# Single substitutions in a nanobody against glutaredoxin

The target was glutaredoxin from the Terrabacteria group.

Target sequence: MDNLKLYVSTVCPFCKKVERFIKKNNIEGIEITNIDFNSDARDVLVEKGGKKQVPALDLGNKIMYESDDIIDFLGNRE

Starting nanobody, numbered sequentially along the chain: AVQLQASGGGFVQPGGSLRLSCAASGFTSSIYGMGWFRQAPGKEREFVSAIILSDGTPYYADSVKGRFTISRDNSKNTVYLQMNSLRAEDTATYYCAAYVRRRTGRTSTEIYWGQGTQVTVSS

Structure prediction before any mutation:
């Protein structure tokens, strides 16, 4: 099963919320990429999701935005 | 829409100083942070510094820490980047950035970049 990709940025409190949830719940299979330092990832995010907006979870065929939705998804995946 | 106007770029010798400024206008009430990215030719655009507008908490990339200082003037919706001890590797186009909180009950940050201002550090 491929890892899911989580796009984050340096100055992003909602990104920190998702990261804390992942760590607290020992969620595996998530690759975290900071778009401030990775222009290829930033371009993929904008192309797939249409917005330079974080946090964003790349599900392969679509982008899921909004920290609360991402947390709900990750918490119910297990 | 958020509009960002950056200024203060120029040519300076190594060891010199420049002060960049960026004023925000338009839909500014949702801006919670402002800052700077930079991009040298052939390199990726990278984070330089940002400041939280409500409390003044600054963030710096390791490469500029101790040399650059970010500050804010909330009465003018403006942030400043004081760049001291400039080096050749600081040569880049500097872009002002705004960090915007979505208002519709969503919990995410949208990042806007403005026009760039050129900083050239050369003998």

All structures described here, and every gain, loss or lack of change, were computed rather than measured.

## 1. Arginine 102 to lysine

The first design changed arginine 102 to lysine in CDR3, where the arginine lay near the like-charged target Lys51. It ranked about level with the starting sequence, which remained the baseline. Lys102 only grazed target Gln53, and exchanging one flexible, positive side chain for another appeared to matter little.

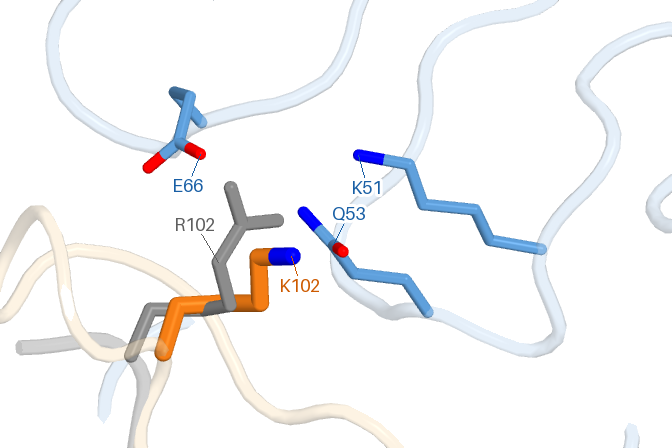
Arginine 102 (gray) to lysine (orange), with target Lys51, Gln53 and Glu66 in blue. Throughout, dashed lines are the polar contacts of just the one model drawn; the text counts only contacts that most of the models share.

## 2. Threonine 109 to tryptophan

The substitution of threonine 109 to tryptophan altered a CDR3 residue whose backbone was hydrogen-bonded to that of target Val54. The design ranked worse and was not kept. No reliable pose was obtained, although an indole ring may be too large where the two main chains approach so closely.

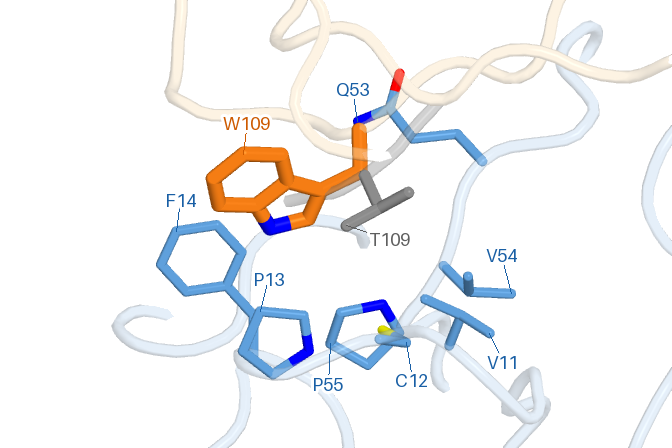
Threonine 109 to tryptophan, overlaid on the baseline pose, with target Val11 to Phe14 and Gln53 to Pro55.

## 3. Threonine 107 to tyrosine

Threonine 107 in CDR3 was changed to tyrosine. The threonine rested against target Phe14 and Asp68, hydrogen-bonding to Glu66 and Ser67 through its backbone and to Ser67 and Asp68 through its hydroxyl. The prediction was essentially unchanged, and the baseline stood. Tyr107 lost the side-chain bonds but kept the backbone bonds and the Phe14 contact, which suggested that these retained interactions mattered more.

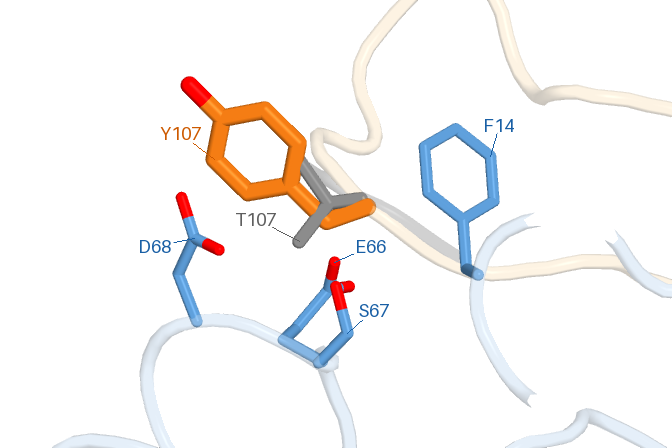
Threonine 107 to tyrosine, with target Phe14, Glu66, Ser67 and Asp68.

## 4. Threonine 107 to histidine

The same threonine, lying against target Phe14 and bonded along Glu66 to Asp68, was changed to histidine. This design ranked alongside the baseline and was not adopted. His107 preserved the backbone bonds and the Phe14 contact, and its ring hydrogen-bonded to target Asp68. A position held mainly through its backbone would account for the tolerance of both rings.

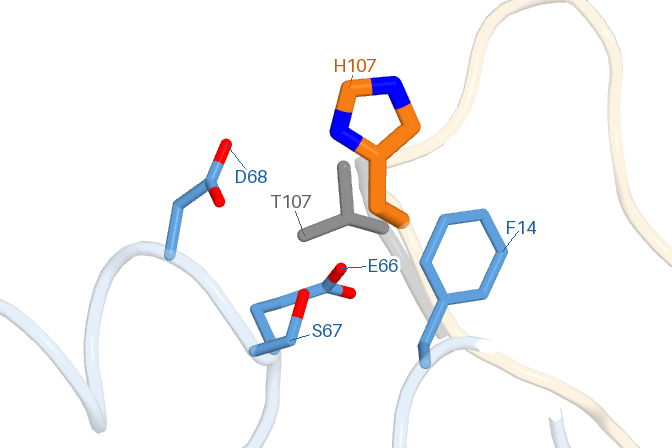
Threonine 107 to histidine, with target Phe14, Glu66, Ser67 and Asp68.

## 5. Alanine 50 to aspartate

In CDR2, alanine 50, which touched target Val11, was changed to aspartate. The design was predicted to bind more weakly, so alanine stayed. The complex could not be modelled with confidence, but placing a carboxylate against a nonpolar valine would plausibly strip it of water without providing a polar partner.

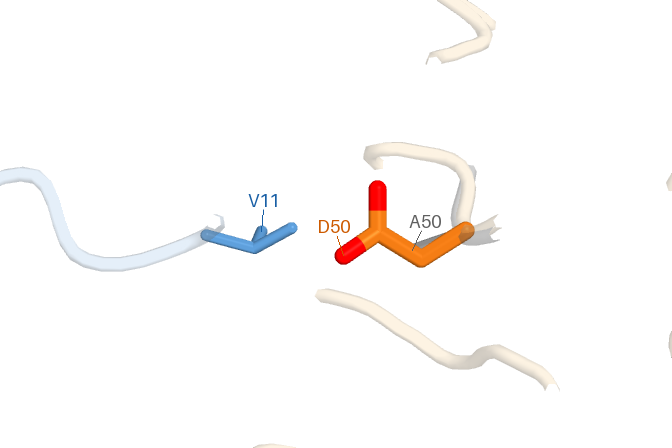
Alanine 50 to aspartate, overlaid on the baseline pose, with target Val11.

## 6. Arginine 102 to proline

Arginine 102, the CDR3 residue near target Lys51, was changed to proline. The design came out far ahead in the prediction and became the baseline.

Pro102 itself only brushed target Gln53, but contacts shifted elsewhere. Binder Tyr99 gained a hydrogen bond to target Asp36, binder Ile52 met target Val11, and binder Glu44 approached the like-charged target Asp43. Binder Tyr32 and Phe47 lost their contacts with Val11, and Glu44 lost its bond to the backbone of target Ser39. Relief of repulsion seemed an incomplete explanation, since lysine had also left the vicinity of Lys51 without benefit. Proline restricts the backbone and may have favored a loop shape that suited the target.

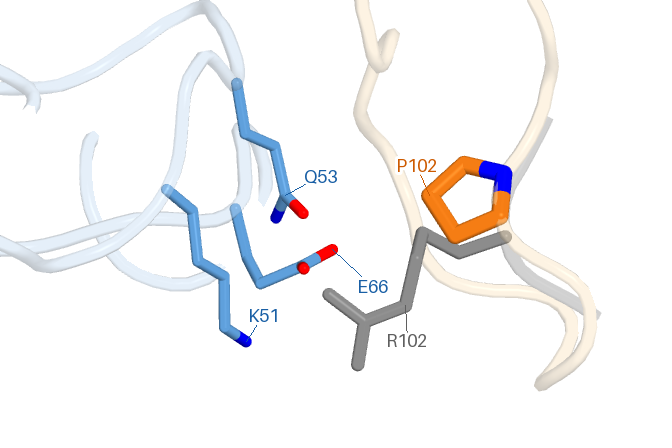
Arginine 102 to proline, with target Lys51, Gln53 and Glu66.

## 7. Glycine 33 to alanine

With Pro102 in place, glycine 33 in CDR1 was changed to alanine. The glycine made only marginal contact with target Val11. The design ranked worse and was set aside. Ala33 touched Val11 just as lightly. Among other shifts, binder Tyr32 regained its bond to the Val11 backbone, while binder Tyr99 lost its bond to target Asp36 and binder Thr109 left target Cys12. Even a methyl group may have been enough to disturb the seating of the nanobody.

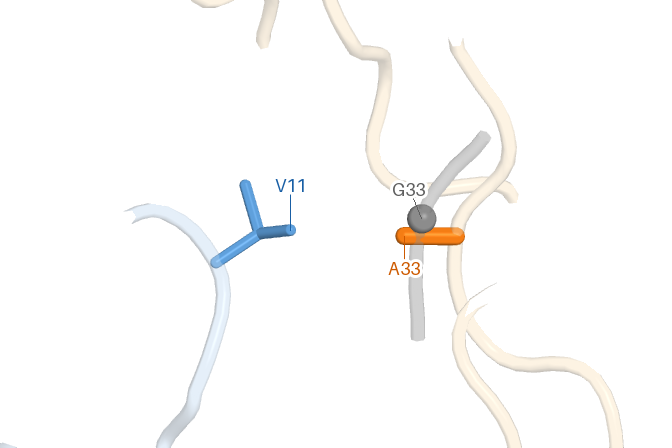
Glycine 33 to alanine, with target Val11.

## 8. Glycine 33 to leucine

Glycine 33, at the edge of target Val11, was next changed to leucine. Predicted binding was much weaker, and glycine was retained. There was no dependable pose to inspect, but a greater penalty for leucine than for alanine was consistent with a shortage of room.

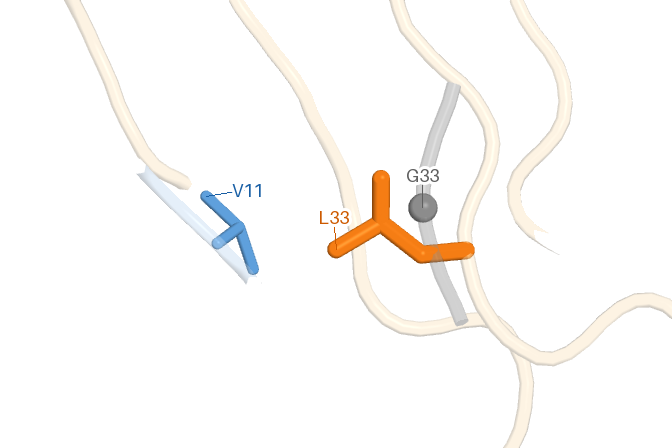
Glycine 33 to leucine, with target Val11.

## 9. Arginine 106 to glutamine

Arginine 106 in CDR3 was changed to glutamine. The arginine lay against target Glu66 in a salt bridge and was also near target Lys51. The effect on the ranking was neutral, leaving the baseline in place. Gln106 stayed against Glu66 and hydrogen-bonded to it. That bond, together with reduced repulsion from Lys51, may have offset the lost salt bridge.

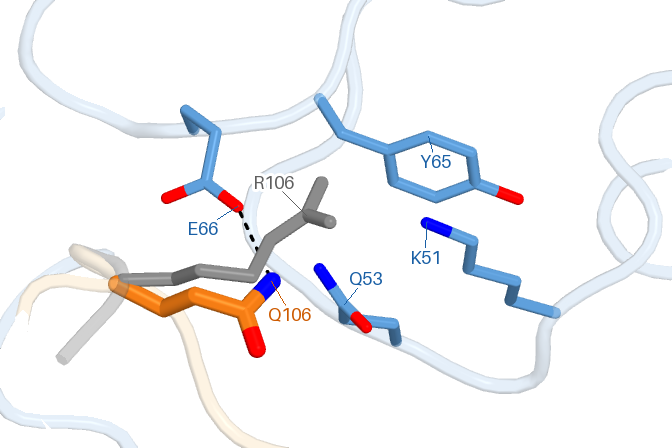
Arginine 106 to glutamine, with target Lys51, Gln53, Tyr65 and Glu66.

## 10. Isoleucine 111 to glutamate

This design changed isoleucine 111 to glutamate in CDR3. The isoleucine contacted target Ile35 and Lys52 and shared a backbone hydrogen bond with the latter. The design came out behind in the prediction and was dropped. Glu111 lost those interactions and sat near target Asp36, while binder Arg45 and Ile52 lost contacts with target Arg42 and Val11, respectively. The likely cost was the exchange of nonpolar packing for repulsion between acids.

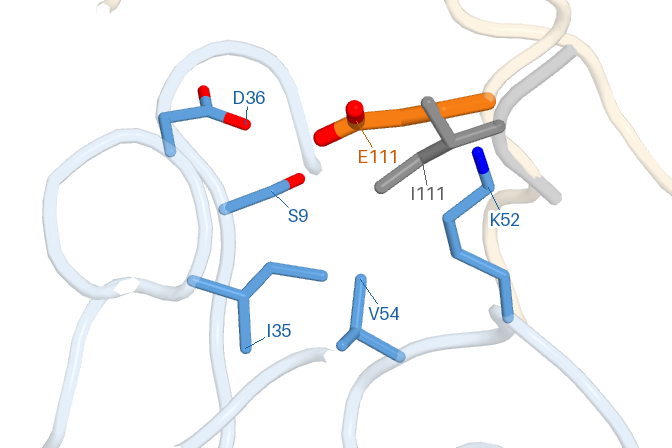
Isoleucine 111 to glutamate, with target Ser9, Ile35, Asp36, Lys52 and Val54.

## 11. Threonine 109 to alanine

Threonine 109 was changed to alanine. In this baseline the threonine rested on target Cys12 as well as pairing with the backbone of target Val54. The design ranked far worse and was not carried forward. Ala109 kept the backbone bond but lost Cys12, and binder Tyr99 lost its bond to target Asp36. New contacts from binder Tyr32, Ala50 and Tyr59 to target Val11 did not compensate. Taken with the tryptophan result, this suggested a site fitted to a side chain of about threonine's size.

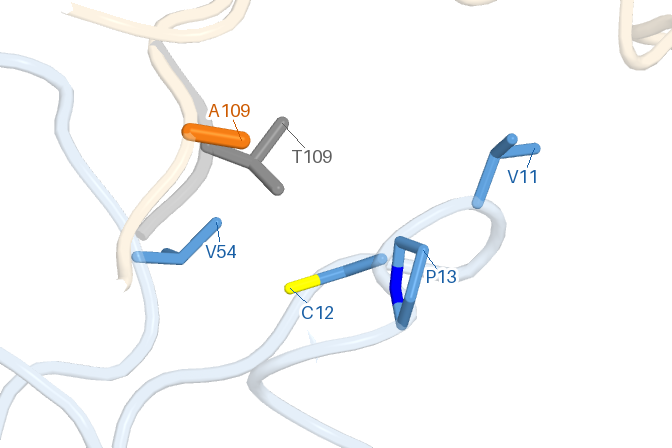
Threonine 109 to alanine, with target Val11, Cys12, Pro13 and Val54.

## 12. Serine 108 to leucine

Serine 108 in CDR3, which touched target Gln53 and hydrogen-bonded to it and to target Glu66, was changed to leucine. The design came out neither ahead nor behind, so serine remained. Leu108 lay against target Gln53, Tyr65 and Glu66, and the gains nearby included a bond from binder Glu110 to Gln53. The added contacts apparently balanced the loss of the hydroxyl's bonds.

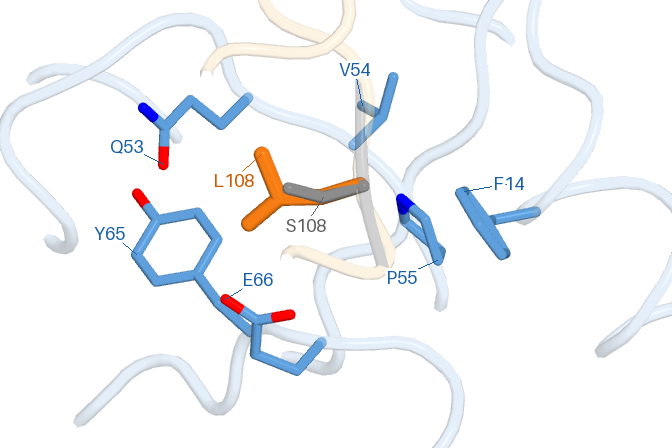
Serine 108 to leucine, with target residues including Gln53, Tyr65 and Glu66.

## 13. Isoleucine 52 to arginine

Isoleucine 52, a CDR2 residue in contact with target Val11, was changed to arginine. The design was predicted to bind more tightly and replaced the baseline. Arg52 maintained the contact, and binder Tyr59 now met Val11 too. The aliphatic part of arginine can pack much as a nonpolar residue does, and a closer fit around the valine may have helped. No salt bridge appeared, however, and the contacts explained the gain only in part.

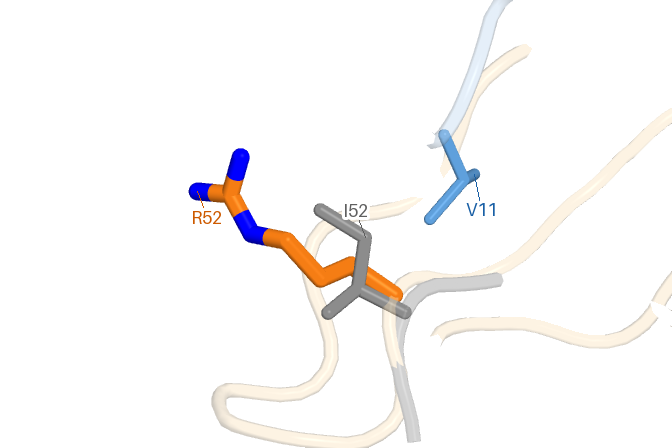
Isoleucine 52 to arginine, with target Val11.

## 14. Tyrosine 99 to phenylalanine

On the baseline carrying Arg52 and Pro102, tyrosine 99 in CDR3 was changed to phenylalanine. The tyrosine lay against target Val11 and Asp36 and hydrogen-bonded to the aspartate. The design fell far behind in the prediction and was discarded. Phe99 kept Val11 but no longer engaged Asp36, and binder Arg52 parted from Val11. Because only the hydroxyl was removed, its bond to Asp36 was probably an important anchor.

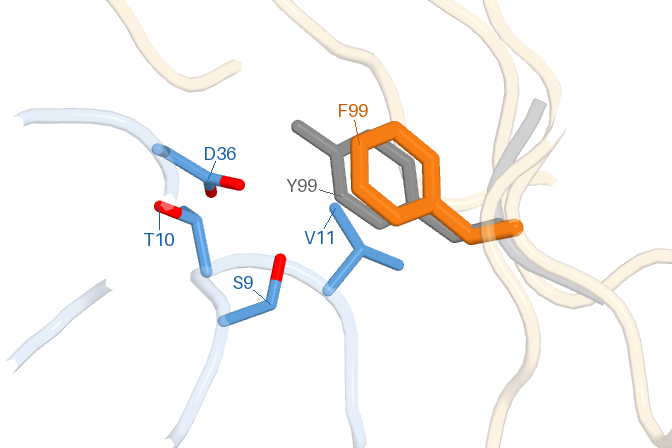
Tyrosine 99 to phenylalanine, with target Ser9, Thr10, Val11 and Asp36.

## 15. Glycine 33 to glutamate

The substitution of glycine 33 to glutamate returned to the CDR1 position that had skimmed target Val11. This design ranked far worse, and the baseline was unchanged. Its pose was uncertain. With alanine, leucine and glutamate all unfavorable, crowding or a need for glycine's backbone freedom seemed a likelier common cause than charge.

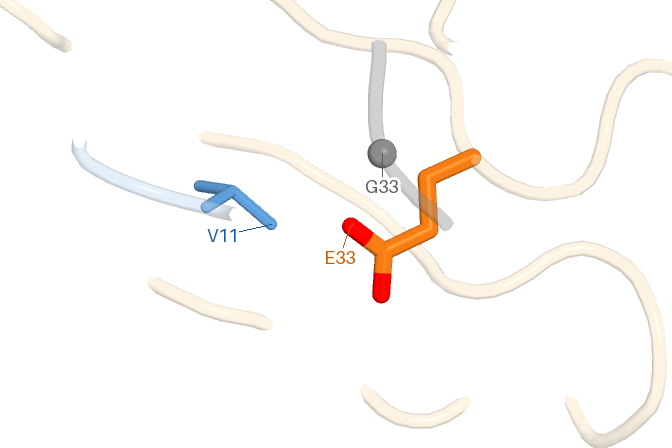
Glycine 33 to glutamate, with target Val11.

## 16. Tyrosine 99 to asparagine

Tyrosine 99, which spanned target Val11 and Asp36, was changed to asparagine. The design was predicted to bind much more weakly and was not kept. Asn99 hydrogen-bonded to the Val11 backbone but reproduced neither the ring's packing nor the bond to Asp36, and binder Trp113 lost contact with target Lys52. As phenylalanine had also fared poorly, the site appeared to need a polar group held at the reach of an aromatic ring.

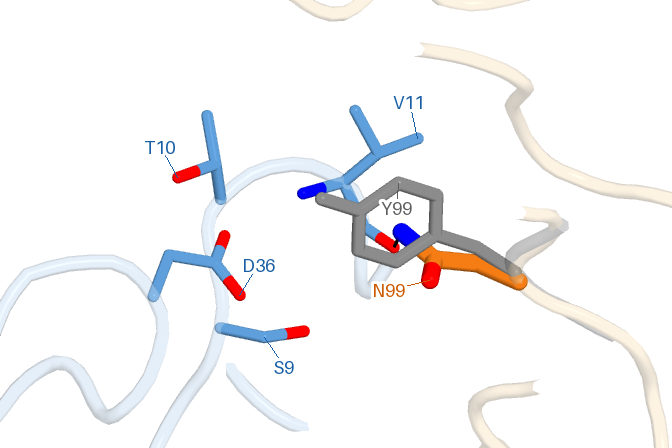
Tyrosine 99 to asparagine, with target Ser9, Thr10, Val11 and Asp36.

## 17. Arginine 106 to lysine

Arginine 106, salt-bridged to target Glu66 and close to target Lys51, was changed to lysine. The ranking hardly moved, and arginine was retained. Lys106 lay against Glu66 and preserved the salt bridge. Since glutamine had also been tolerated, a long polar side chain able to reach Glu66 seemed sufficient, with or without a positive charge.

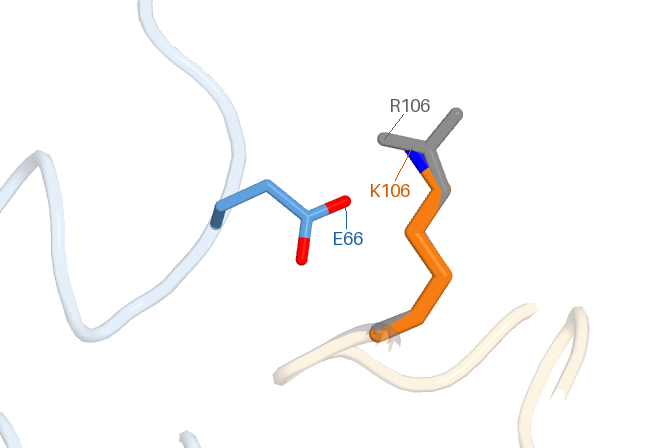
Arginine 106 to lysine, with target Glu66.

## What the predictions favored

The best design was design 13, which combined arginine 102 to proline with isoleucine 52 to arginine. It ranked far better than the starting nanobody, and its interface was predicted with confidence.

Its sequence was: AVQLQASGGGFVQPGGSLRLSCAASGFTSSIYGMGWFRQAPGKEREFVSAIRLSDGTPYYADSVKGRFTISRDNSKNTVYLQMNSLRAEDTATYYCAAYVRPRTGRTSTEIYWGQGTQVTVSS

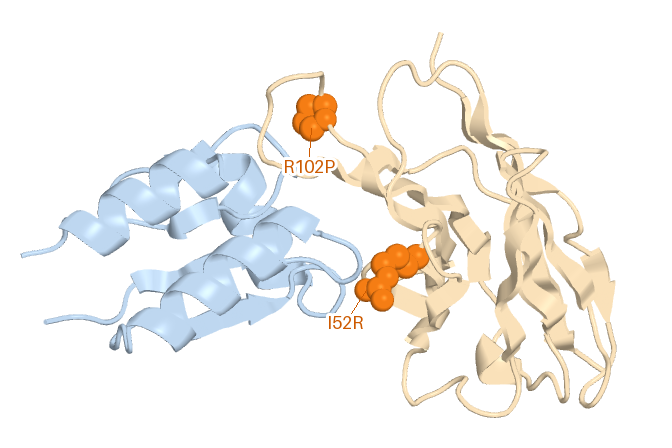
The whole final complex, with the target in pale blue, the binder in pale orange and the substituted Arg52 and Pro102 side chains as orange spheres.

The predictions favored a binder that laid its CDR3 backbone along the target, with positions 107, 109 and 111 hydrogen-bonded to the main chain of target Ser67, Val54 and Lys52, respectively. Threonine was preferred at 109, against target Cys12, and nonpolar isoleucine at 111. Around target Val11, the preferred binder residues were tyrosine at 99, with its hydroxyl reaching target Asp36, glycine at 33, alanine at 50 and arginine at 52. Proline at binder position 102 gave the largest gain, probably through loop shape. Framework residues including Phe37, Phe47 and Trp113 also met the target but were not varied.

Binder positions 106 to 108 accepted different side chains without benefit, in each case keeping contact with target Glu66. The changes to avoid, according to the predictions, were adding a side chain at 33, placing an acid at 50 or 111, making 109 smaller or much larger, and removing the hydroxyl or ring of Tyr99.